User: The target is an acyl carrier protein from Cystobacterineae.

Target sequence: MNRDALKKTVLDALSTVAPELAPSTLRPDEPLREQLDIDSFDFLQCIVEVDRVLGVSIPEEDYGRLATLDGFVDYLARRLAAPGTQSSLPTQESGR

Starting minibinder: GKSEYDEIREIVQRLIDRHPEVAEELRAAFEYGVARAQGLPPPSPEARRALDAIVWSRVDGNQ

Predicted structure:
């Protein structure tokens, strides 16, 4: 999946918790929580939505990589491209 | 799973397991978030403090 599609997925998840989001005004290298009116529960809802859409479970130890839009997209790109994350689990979770 | 909040509840439970000294505060923060998301009056703004502190410190990297 290309970066533009990942970016759109993240922006769509953010829009569910911050419906006044104007994607063109979001600075991708600045902290999301400083640009959006979201609390910690909203952030967790976004994490869950991304997991539902992409099948990427993000552990809390990785949340520091998700502070900016760029970081979020980069993290997802690495998770989806990492062969050890999916190919090392033959007992595949559902979703297929 | 019949609730969209079940996955968030599991995340909060893992935080409780790692921070048992604030377990009741984390449960209260979960209930605050559910109430706010459903448009219900939340019980207290202080209820969200433990979740905010843990989640935002992970996001900010100020651990």
């Amino acid at each position: 999946m290309n970066r533009d599609a990942l970016k759109k997925t993240v922006l769509d998840a953010l829009s569910t918790v911050a419906p006044e989001l104007a994607p063109s005004t979001l600075r991708p290298d600045e902290p999301l929580r400083e640009q959006l009116d979201i609390d910690s529960f909203d952030f967790l809802q976004c994490i869950v939505e991304v997991d539902r859409v992409l099948g990427v479970s993000i552990p809390e130890e990785d949340y520091g990589r998700l502070a900016t839009l760029d970081g979020f997209v980069d993290y997802l790109a690495r998770r989806l491209a990492a062969p050890g994350t999916q190919s090392s689990l033959p007992t595949q979770e559902s979703g297929r | 799973g019949k609730s969209e909040y079940d996955e968030i509840r599991e995340i909060v439970q893992r935080l409780i397991d790692r921070h048992p000294e604030v377990a009741e505060e984390l449960r209260a923060a979960f209930e605050y978030g559910v109430a706010r998301a459903q448009g219900l009056p939340p019980p207290s703004p202080e209820a969200r403090r433990a979740l905010d502190a843990i989640v935002w410190s992970r996001v900010d990297g100020n651990q």

Reply: All structures and binding effects discussed here come from computational prediction, not measurement.

User: Is predicted binding diminished in the binder's Pro43→Tyr + Arg58→Leu mutant?

Reply: No, it is about the same, so the starting design remains the incumbent. Binder position 43 lies in a loop and makes no lasting target contact with either residue. In helix 3, Leu58 rests against target Tyr63 and keeps the backbone hydrogen bond to target Gly64, just as arginine does.

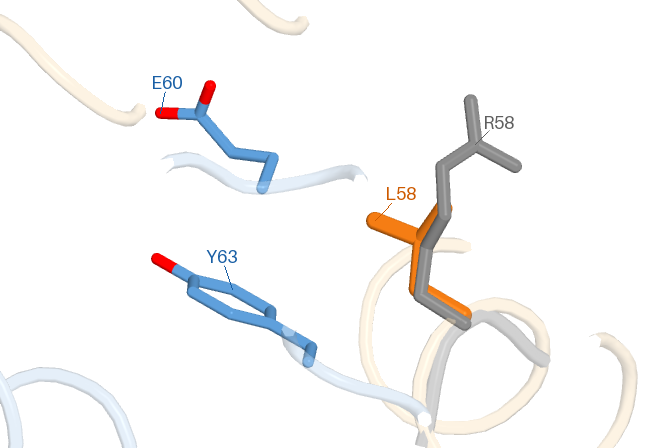
Arg58→Leu near target Glu60 and Tyr63, with the old side chain gray, the new one orange and target residues blue. Dashes in these pictures mark polar contacts in a single prediction; a bond that most other predictions lack is treated as absent in the text.

User: If we introduce Tyr5→Phe, should we expect the binder to improve?

Reply: No, expect no meaningful change, and the incumbent stays. Either ring sits against target Phe41 from helix 1, which suggests that the tyrosine hydroxyl adds little.

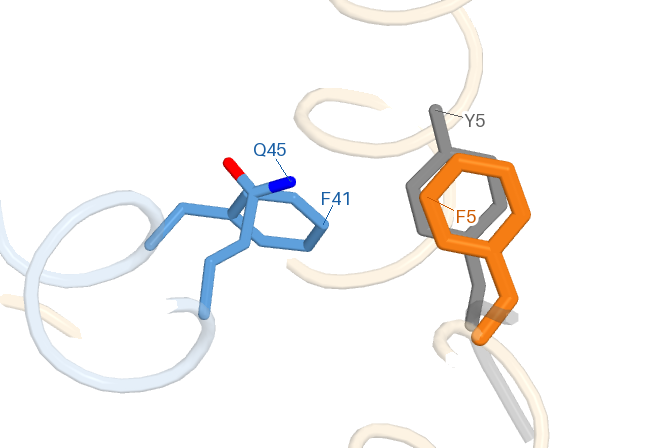
Tyr5→Phe with target Phe41 and Gln45.

User: Rate Asp52→Leu as a modification to binding.

Reply: Very harmful, by prediction, and it is dropped. Asp52, in binder helix 3, hydrogen-bonds to target Ser40, including its backbone. Leucine's side chain cannot accept hydrogen bonds, and the mutant has no reliable bound arrangement. This polar contact appears to anchor the binder.

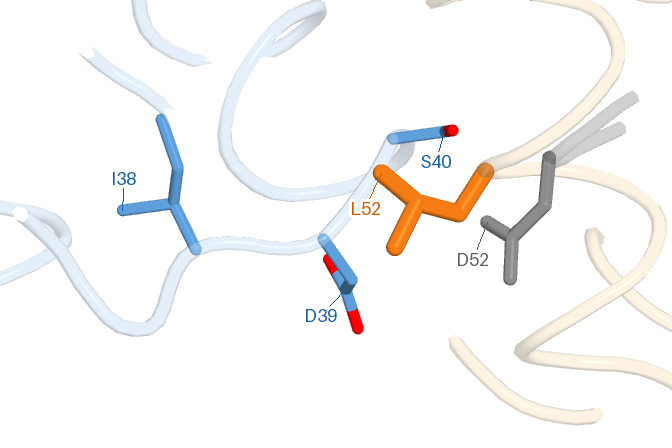
Asp52→Leu with target Ile38, Asp39 and Ser40.

User: Is Leu15→Ile + Leu51→Lys predicted to be a favourable change?

Reply: No, strongly unfavourable, and neither is kept. In the incumbent, Leu15 of helix 1 touches target Glu60, while Leu51 of helix 3 lies against target Ser40 and Leu44. The mutant cannot be placed on the target with confidence. Burying a charge beside target Leu44 is a plausible cause, though the replacement at 15 may contribute.

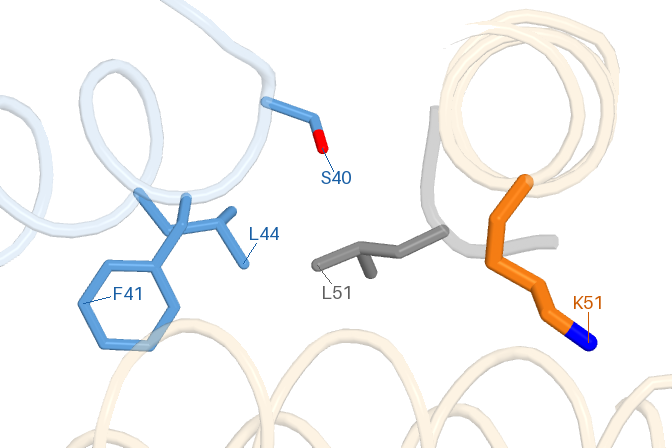
Leu51→Lys, laid onto the earlier design's pose, with target Ser40, Phe41 and Leu44.

User: Say we engineer Val12→Trp + Gly33→Val into the binder. Gain, loss, or no real change?

Reply: A predicted loss, so the incumbent stands. In helix 1, Trp12 presses against target Leu44, which valine only grazes. In helix 2, Val33 brushes target Gln45 where glycine brushes target Phe41. Some contacts appear elsewhere, but binder Tyr5 and Ile8 lose target Phe41, and binder Glu7 loses target Val48. The added bulk seems to shift helix 1.

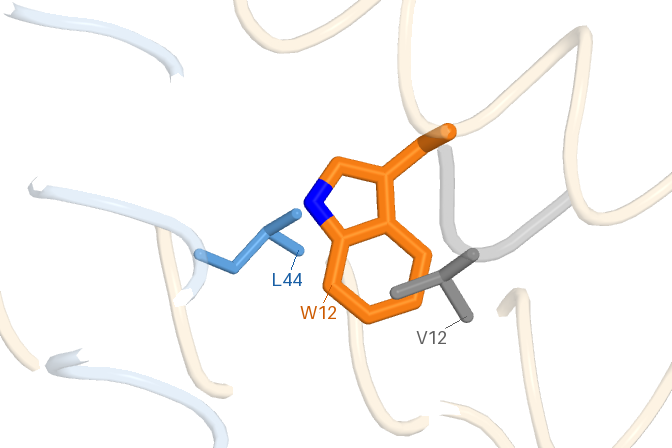
Val12→Trp with target Leu44.

User: Is predicted binding diminished in the Phe30→Leu + Leu51→Glu mutant?

Reply: Yes, greatly, and both are discarded. No trustworthy complex emerges. Binder helix 2 gives up the ring that meets target Phe41, and position 51 puts a carboxylate beside hydrophobic target Leu44. Either could be costly.

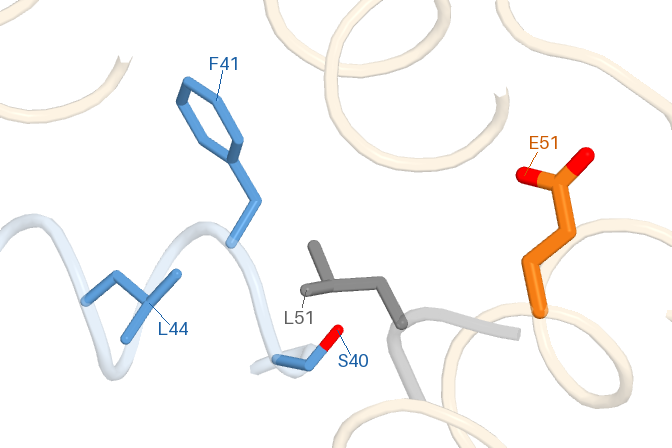
Leu51→Glu, laid onto the earlier design's pose, with target Ser40, Phe41 and Leu44.

User: If we introduce Ile8→Phe + Leu51→Tyr, should we expect improvement?

Reply: No, expect a steep decline, and the incumbent is unchanged. Ile8, in helix 1, fits among target Phe41, Leu44 and Gln45, and binder Leu51 also meets target Leu44. With rings at both positions, the binder's placement becomes uncertain, perhaps because this region is already full.

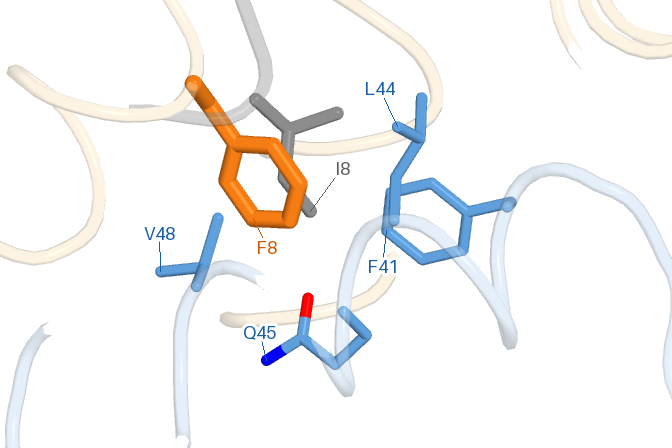
Ile8→Phe with target Phe41, Leu44, Gln45 and Val48.

User: Rate Glu4→Val + Phe30→Tyr.

Reply: Beneficial, by prediction, and this mutant becomes the incumbent. Glu4, early in helix 1, has no persistent target contact, whereas valine nestles against target Gln45, Val48 and Arg52. Binder Lys2 also gains a backbone hydrogen bond to target Arg52, and Tyr30 keeps the contact with target Phe41. The interface extends along helix 1, though neither replacement can take sole credit.

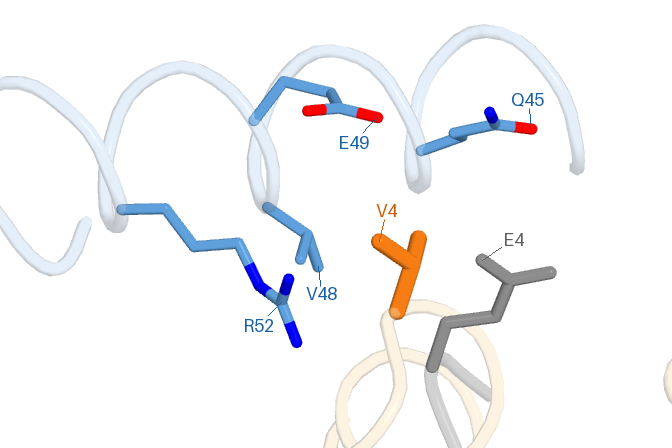
Glu4→Val with target Gln45, Val48, Glu49 and Arg52.

User: Is Leu15→Met predicted to be favourable?

Reply: Neutral, neither favourable nor harmful, so Leu15 stays. The flexible methionine reaches target Leu44 instead of target Glu60, while binder His19 picks up a hydrogen bond to that glutamate. It looks like an even exchange.

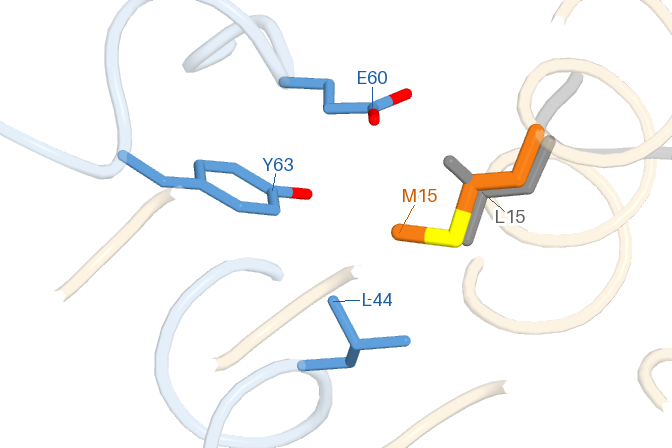
Leu15→Met with target Leu44, Glu60 and Tyr63.

User: Say we engineer in Leu51→His. Gain, loss, or no real change?

Reply: A large predicted loss, and Leu51 stays. Histidine retains the contacts with target Ser40 and Leu44, touches target Phe41 and even hydrogen-bonds to the serine. Yet binder Ile11 loses target Leu44, binder Tyr30 loses target Phe41, and the salt bridge from binder Glu7 to target Arg52 breaks. A rigid polar ring seems to disturb the surrounding fit more than its new contacts repay.

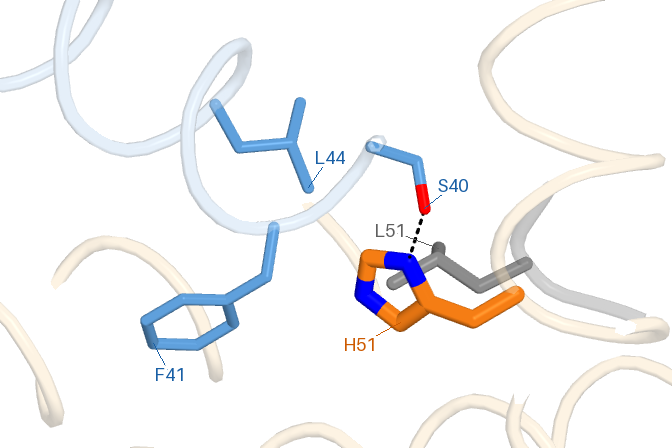
Leu51→His with target Ser40, Phe41 and Leu44.

User: Is predicted binding diminished by Arg58→Leu on its own?

Reply: No, it is enhanced, giving a new incumbent. Leucine keeps the contact with target Tyr63 and the backbone bond to target Gly64. It gives up arginine's contact with target Glu60, which binder Ile11 now touches. A compact nonpolar side chain may suit the tyrosine ring better. The earlier neutral result involves both Pro43→Tyr and a different background, either of which could mask the benefit.

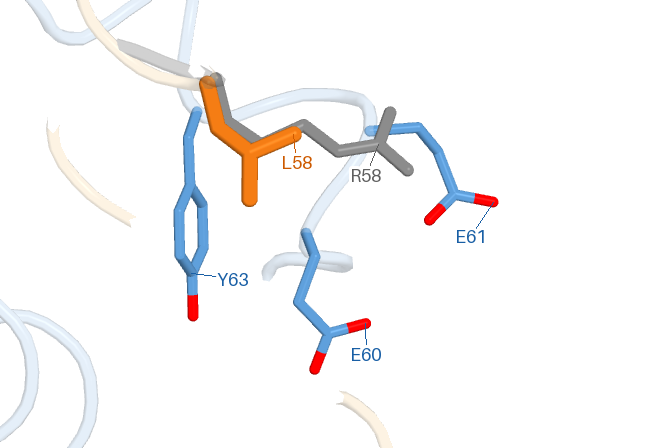
Arg58→Leu with target Glu60, Glu61 and Tyr63.

User: If we introduce Tyr5→Phe + Arg36→Lys, should we expect improvement?

Reply: Yes, improvement is expected, and both enter the incumbent. Phe5 still meets target Phe41, and Lys36 in helix 2 preserves arginine's salt bridge to target Asp39, so the contacts do not explain the gain. Tyr5→Phe alone is neutral in the starting design, but that does not prove lysine responsible here.

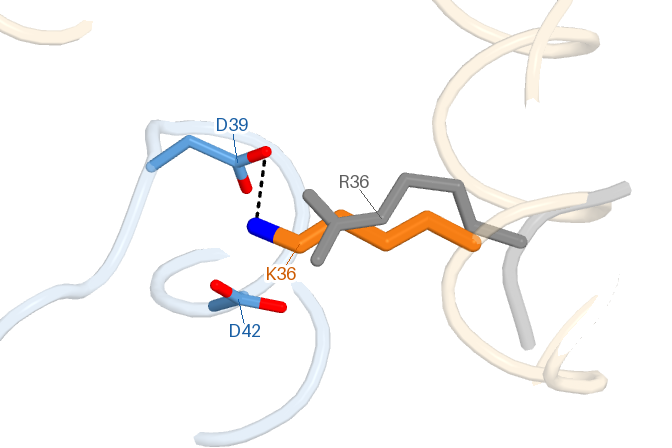
Arg36→Lys with target Asp39 and Asp42.

User: Rate Ser44→Asp + Pro45→Glu.

Reply: Beneficial, by prediction, and both are carried forward. These binder positions lie where a loop enters helix 3, and neither holds a contact with the target before or after. Acidic residues often stabilize the start of a helix, but that explanation is conjecture.

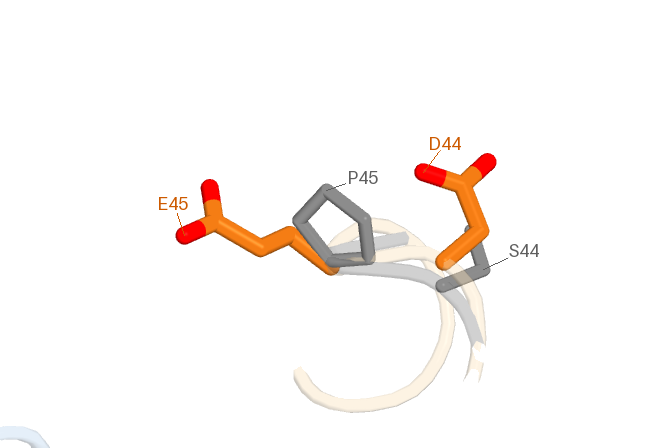
Ser44→Asp and Pro45→Glu, with no target residue close enough to be drawn.

User: Is Glu21→Asp + Ala37→Lys predicted to be favourable?

Reply: It is neutral, and neither is adopted. Binder loop position 21 stays clear of the target. In helix 2, Ala37 only skims target Phe41, while lysine lies against it, forms a salt bridge with target Asp42 and hydrogen-bonds to target Gln45. The cost of desolvating and immobilizing a lysine may cancel those gains.

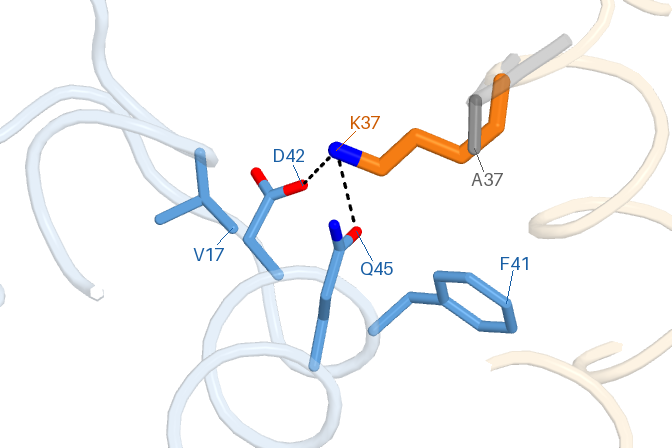
Ala37→Lys with target Val17, Phe41, Asp42 and Gln45.

User: Say we engineer in Ile8→Ala + Leu58→His. Gain, loss, or no real change?

Reply: A large predicted loss, so the incumbent holds. Ala8 still touches target Phe41 but no longer reaches target Leu44 or Gln45, probably leaving a gap. His58 keeps leucine's contacts and adds a hydrogen bond to the backbone of target Glu60, while binder Ile11 loses that glutamate and binder Trp56 loses target Ile38. The blame cannot be divided between the two replacements.

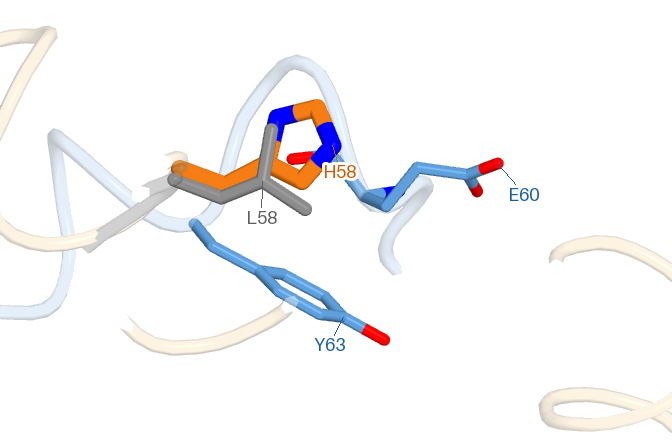
Leu58→His with target Glu60 and Tyr63.

User: Is predicted binding diminished in the Arg14→Lys + Leu58→Gln mutant?

Reply: Yes, diminished, and both are dropped. Arg14 in helix 1 forms a salt bridge with target Glu60 that the shorter lysine does not maintain, although binder Arg18 and His19 step in. Gln58 keeps leucine's contacts and also touches target Glu60, but offers target Tyr63 a more polar partner. Binder Val4 loses target Val48, and binder Ile11 loses target Glu60. Either replacement could be responsible.

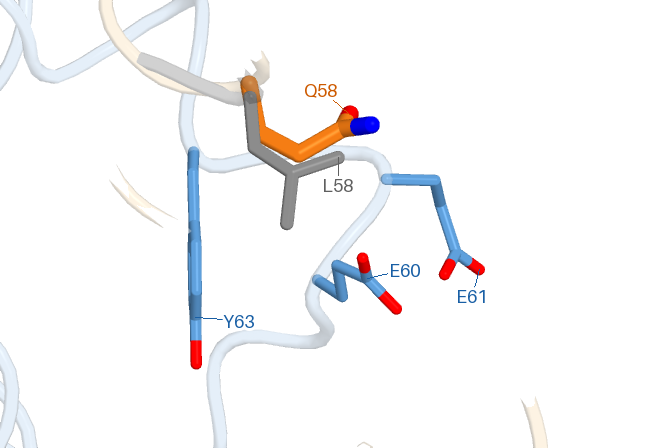
Leu58→Gln with target Glu60, Glu61 and Tyr63.

User: If we introduce Glu7→Leu + Leu51→Ile, should we expect improvement?

Reply: No, expect a sharp decline, and neither is kept. In helix 1, Leu7 retains the contact with target Val48 and removes a like-charge approach to target Asp51, but forfeits the salt bridge to target Arg52. Ile51 hardly reaches target Ser40 and Leu44, and binder positions 30, 34 and 51 all lose target Phe41. Leucine's shape may matter as well as its hydrophobicity, though the lost salt bridge clouds that inference.

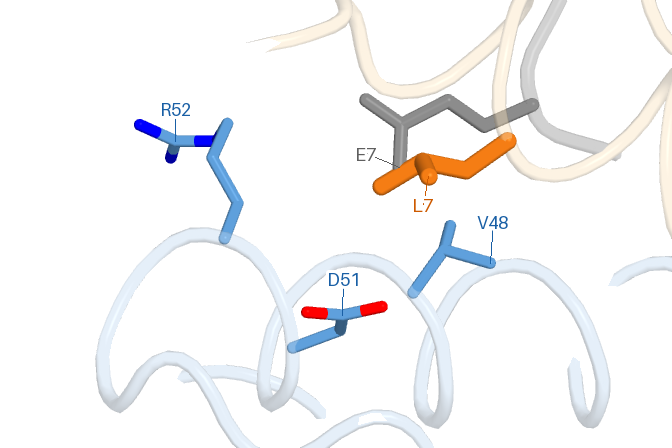
Glu7→Leu with target Val48, Asp51 and Arg52.

User: Rate Ile8→Tyr.

Reply: Very harmful, by prediction, so Ile8 remains. Tyrosine touches target Phe41 and Leu44 but loses target Gln45. Nearby, binder Phe5 leaves target Phe41 and binder Glu7 loses its bridge to target Arg52, and new salt bridges elsewhere do not compensate. Together with the phenylalanine and alanine mutants, this suggests a space suited to a medium-sized aliphatic side chain.

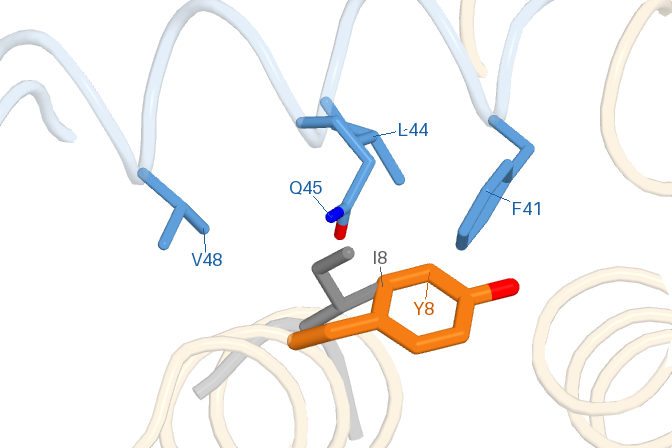
Ile8→Tyr with target Phe41, Leu44, Gln45 and Val48.

User: Is Val4→Glu + Val55→Ile predicted to be favourable?

Reply: Neutral, so the incumbent stays. Glu4 touches target Val48 and hydrogen-bonds to target Gln45, but binder positions 2, 4 and 7 all lose target Arg52. In helix 3, Ile55 keeps valine's contacts with target Ser40, Phe43 and Leu44 and adds target Tyr63. The effects may offset each other, or both may be small.

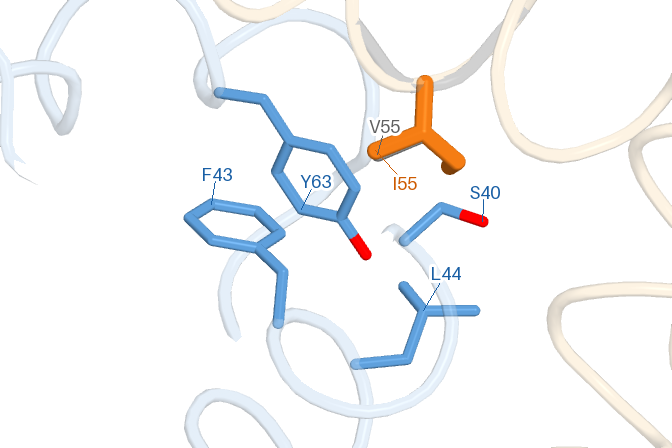
Val55→Ile with target Ser40, Phe43, Leu44 and Tyr63.

User: Which design is best overall?

Reply: The one carrying Glu4→Val + Tyr5→Phe + Phe30→Tyr + Arg36→Lys + Ser44→Asp + Pro45→Glu + Arg58→Leu. It is predicted to bind far better than the starting design, with a confidently modelled interface.

Final sequence: GKSVFDEIREIVQRLIDRHPEVAEELRAAYEYGVAKAQGLPPPDEEARRALDAIVWSLVDGNQ

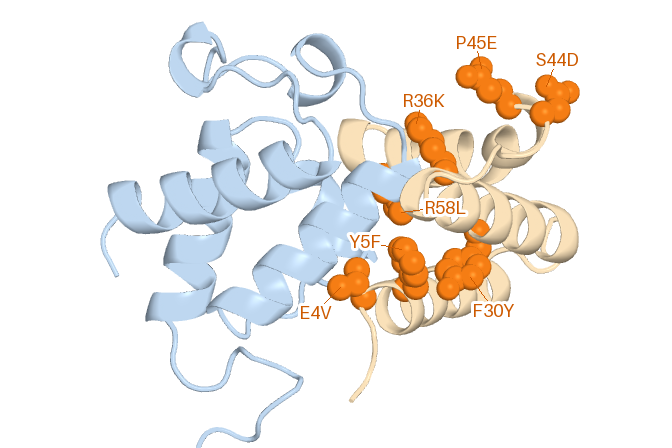
The whole final complex, with the target pale blue, the binder pale orange and side chains that differ from the start as orange spheres.

User: What does this target want from a binder?

Reply: The predictions favour a close hydrophobic fit around target Phe41, Phe43 and Leu44. Binder Ile8 and Leu51 are central, and every mutant altering either fares far worse, with tyrosine at 8 and histidine at 51 each sufficient alone. Aromatic rings at binder positions 5 and 30 join Val34 around target Phe41. Binder Val55, Trp56 and Val59 cover target Phe43, although the last two are untested. Leucine is favoured at binder position 58, against target Tyr63, and valine at 4 is a reasonable partner for target Val48.

Among polar contacts, the clearest need is binder Asp52 hydrogen-bonding to target Ser40. The best model also pairs binder Glu7 with target Arg52, binder Arg14 with target Glu60, binder Lys36 and Arg48 with target Asp39, and binder Asp60 with target Arg33. Away from the interface, the acidic pair at binder positions 44 and 45 is favoured too.

The predictions argue against rings, charges or shrinkage at the central aliphatic positions, a nonpolar residue at binder position 52, and added bulk at binder positions 12 and 33 together. A new hydrogen bond or salt bridge is no assurance of better predicted binding, especially when it disturbs the existing hydrophobic fit.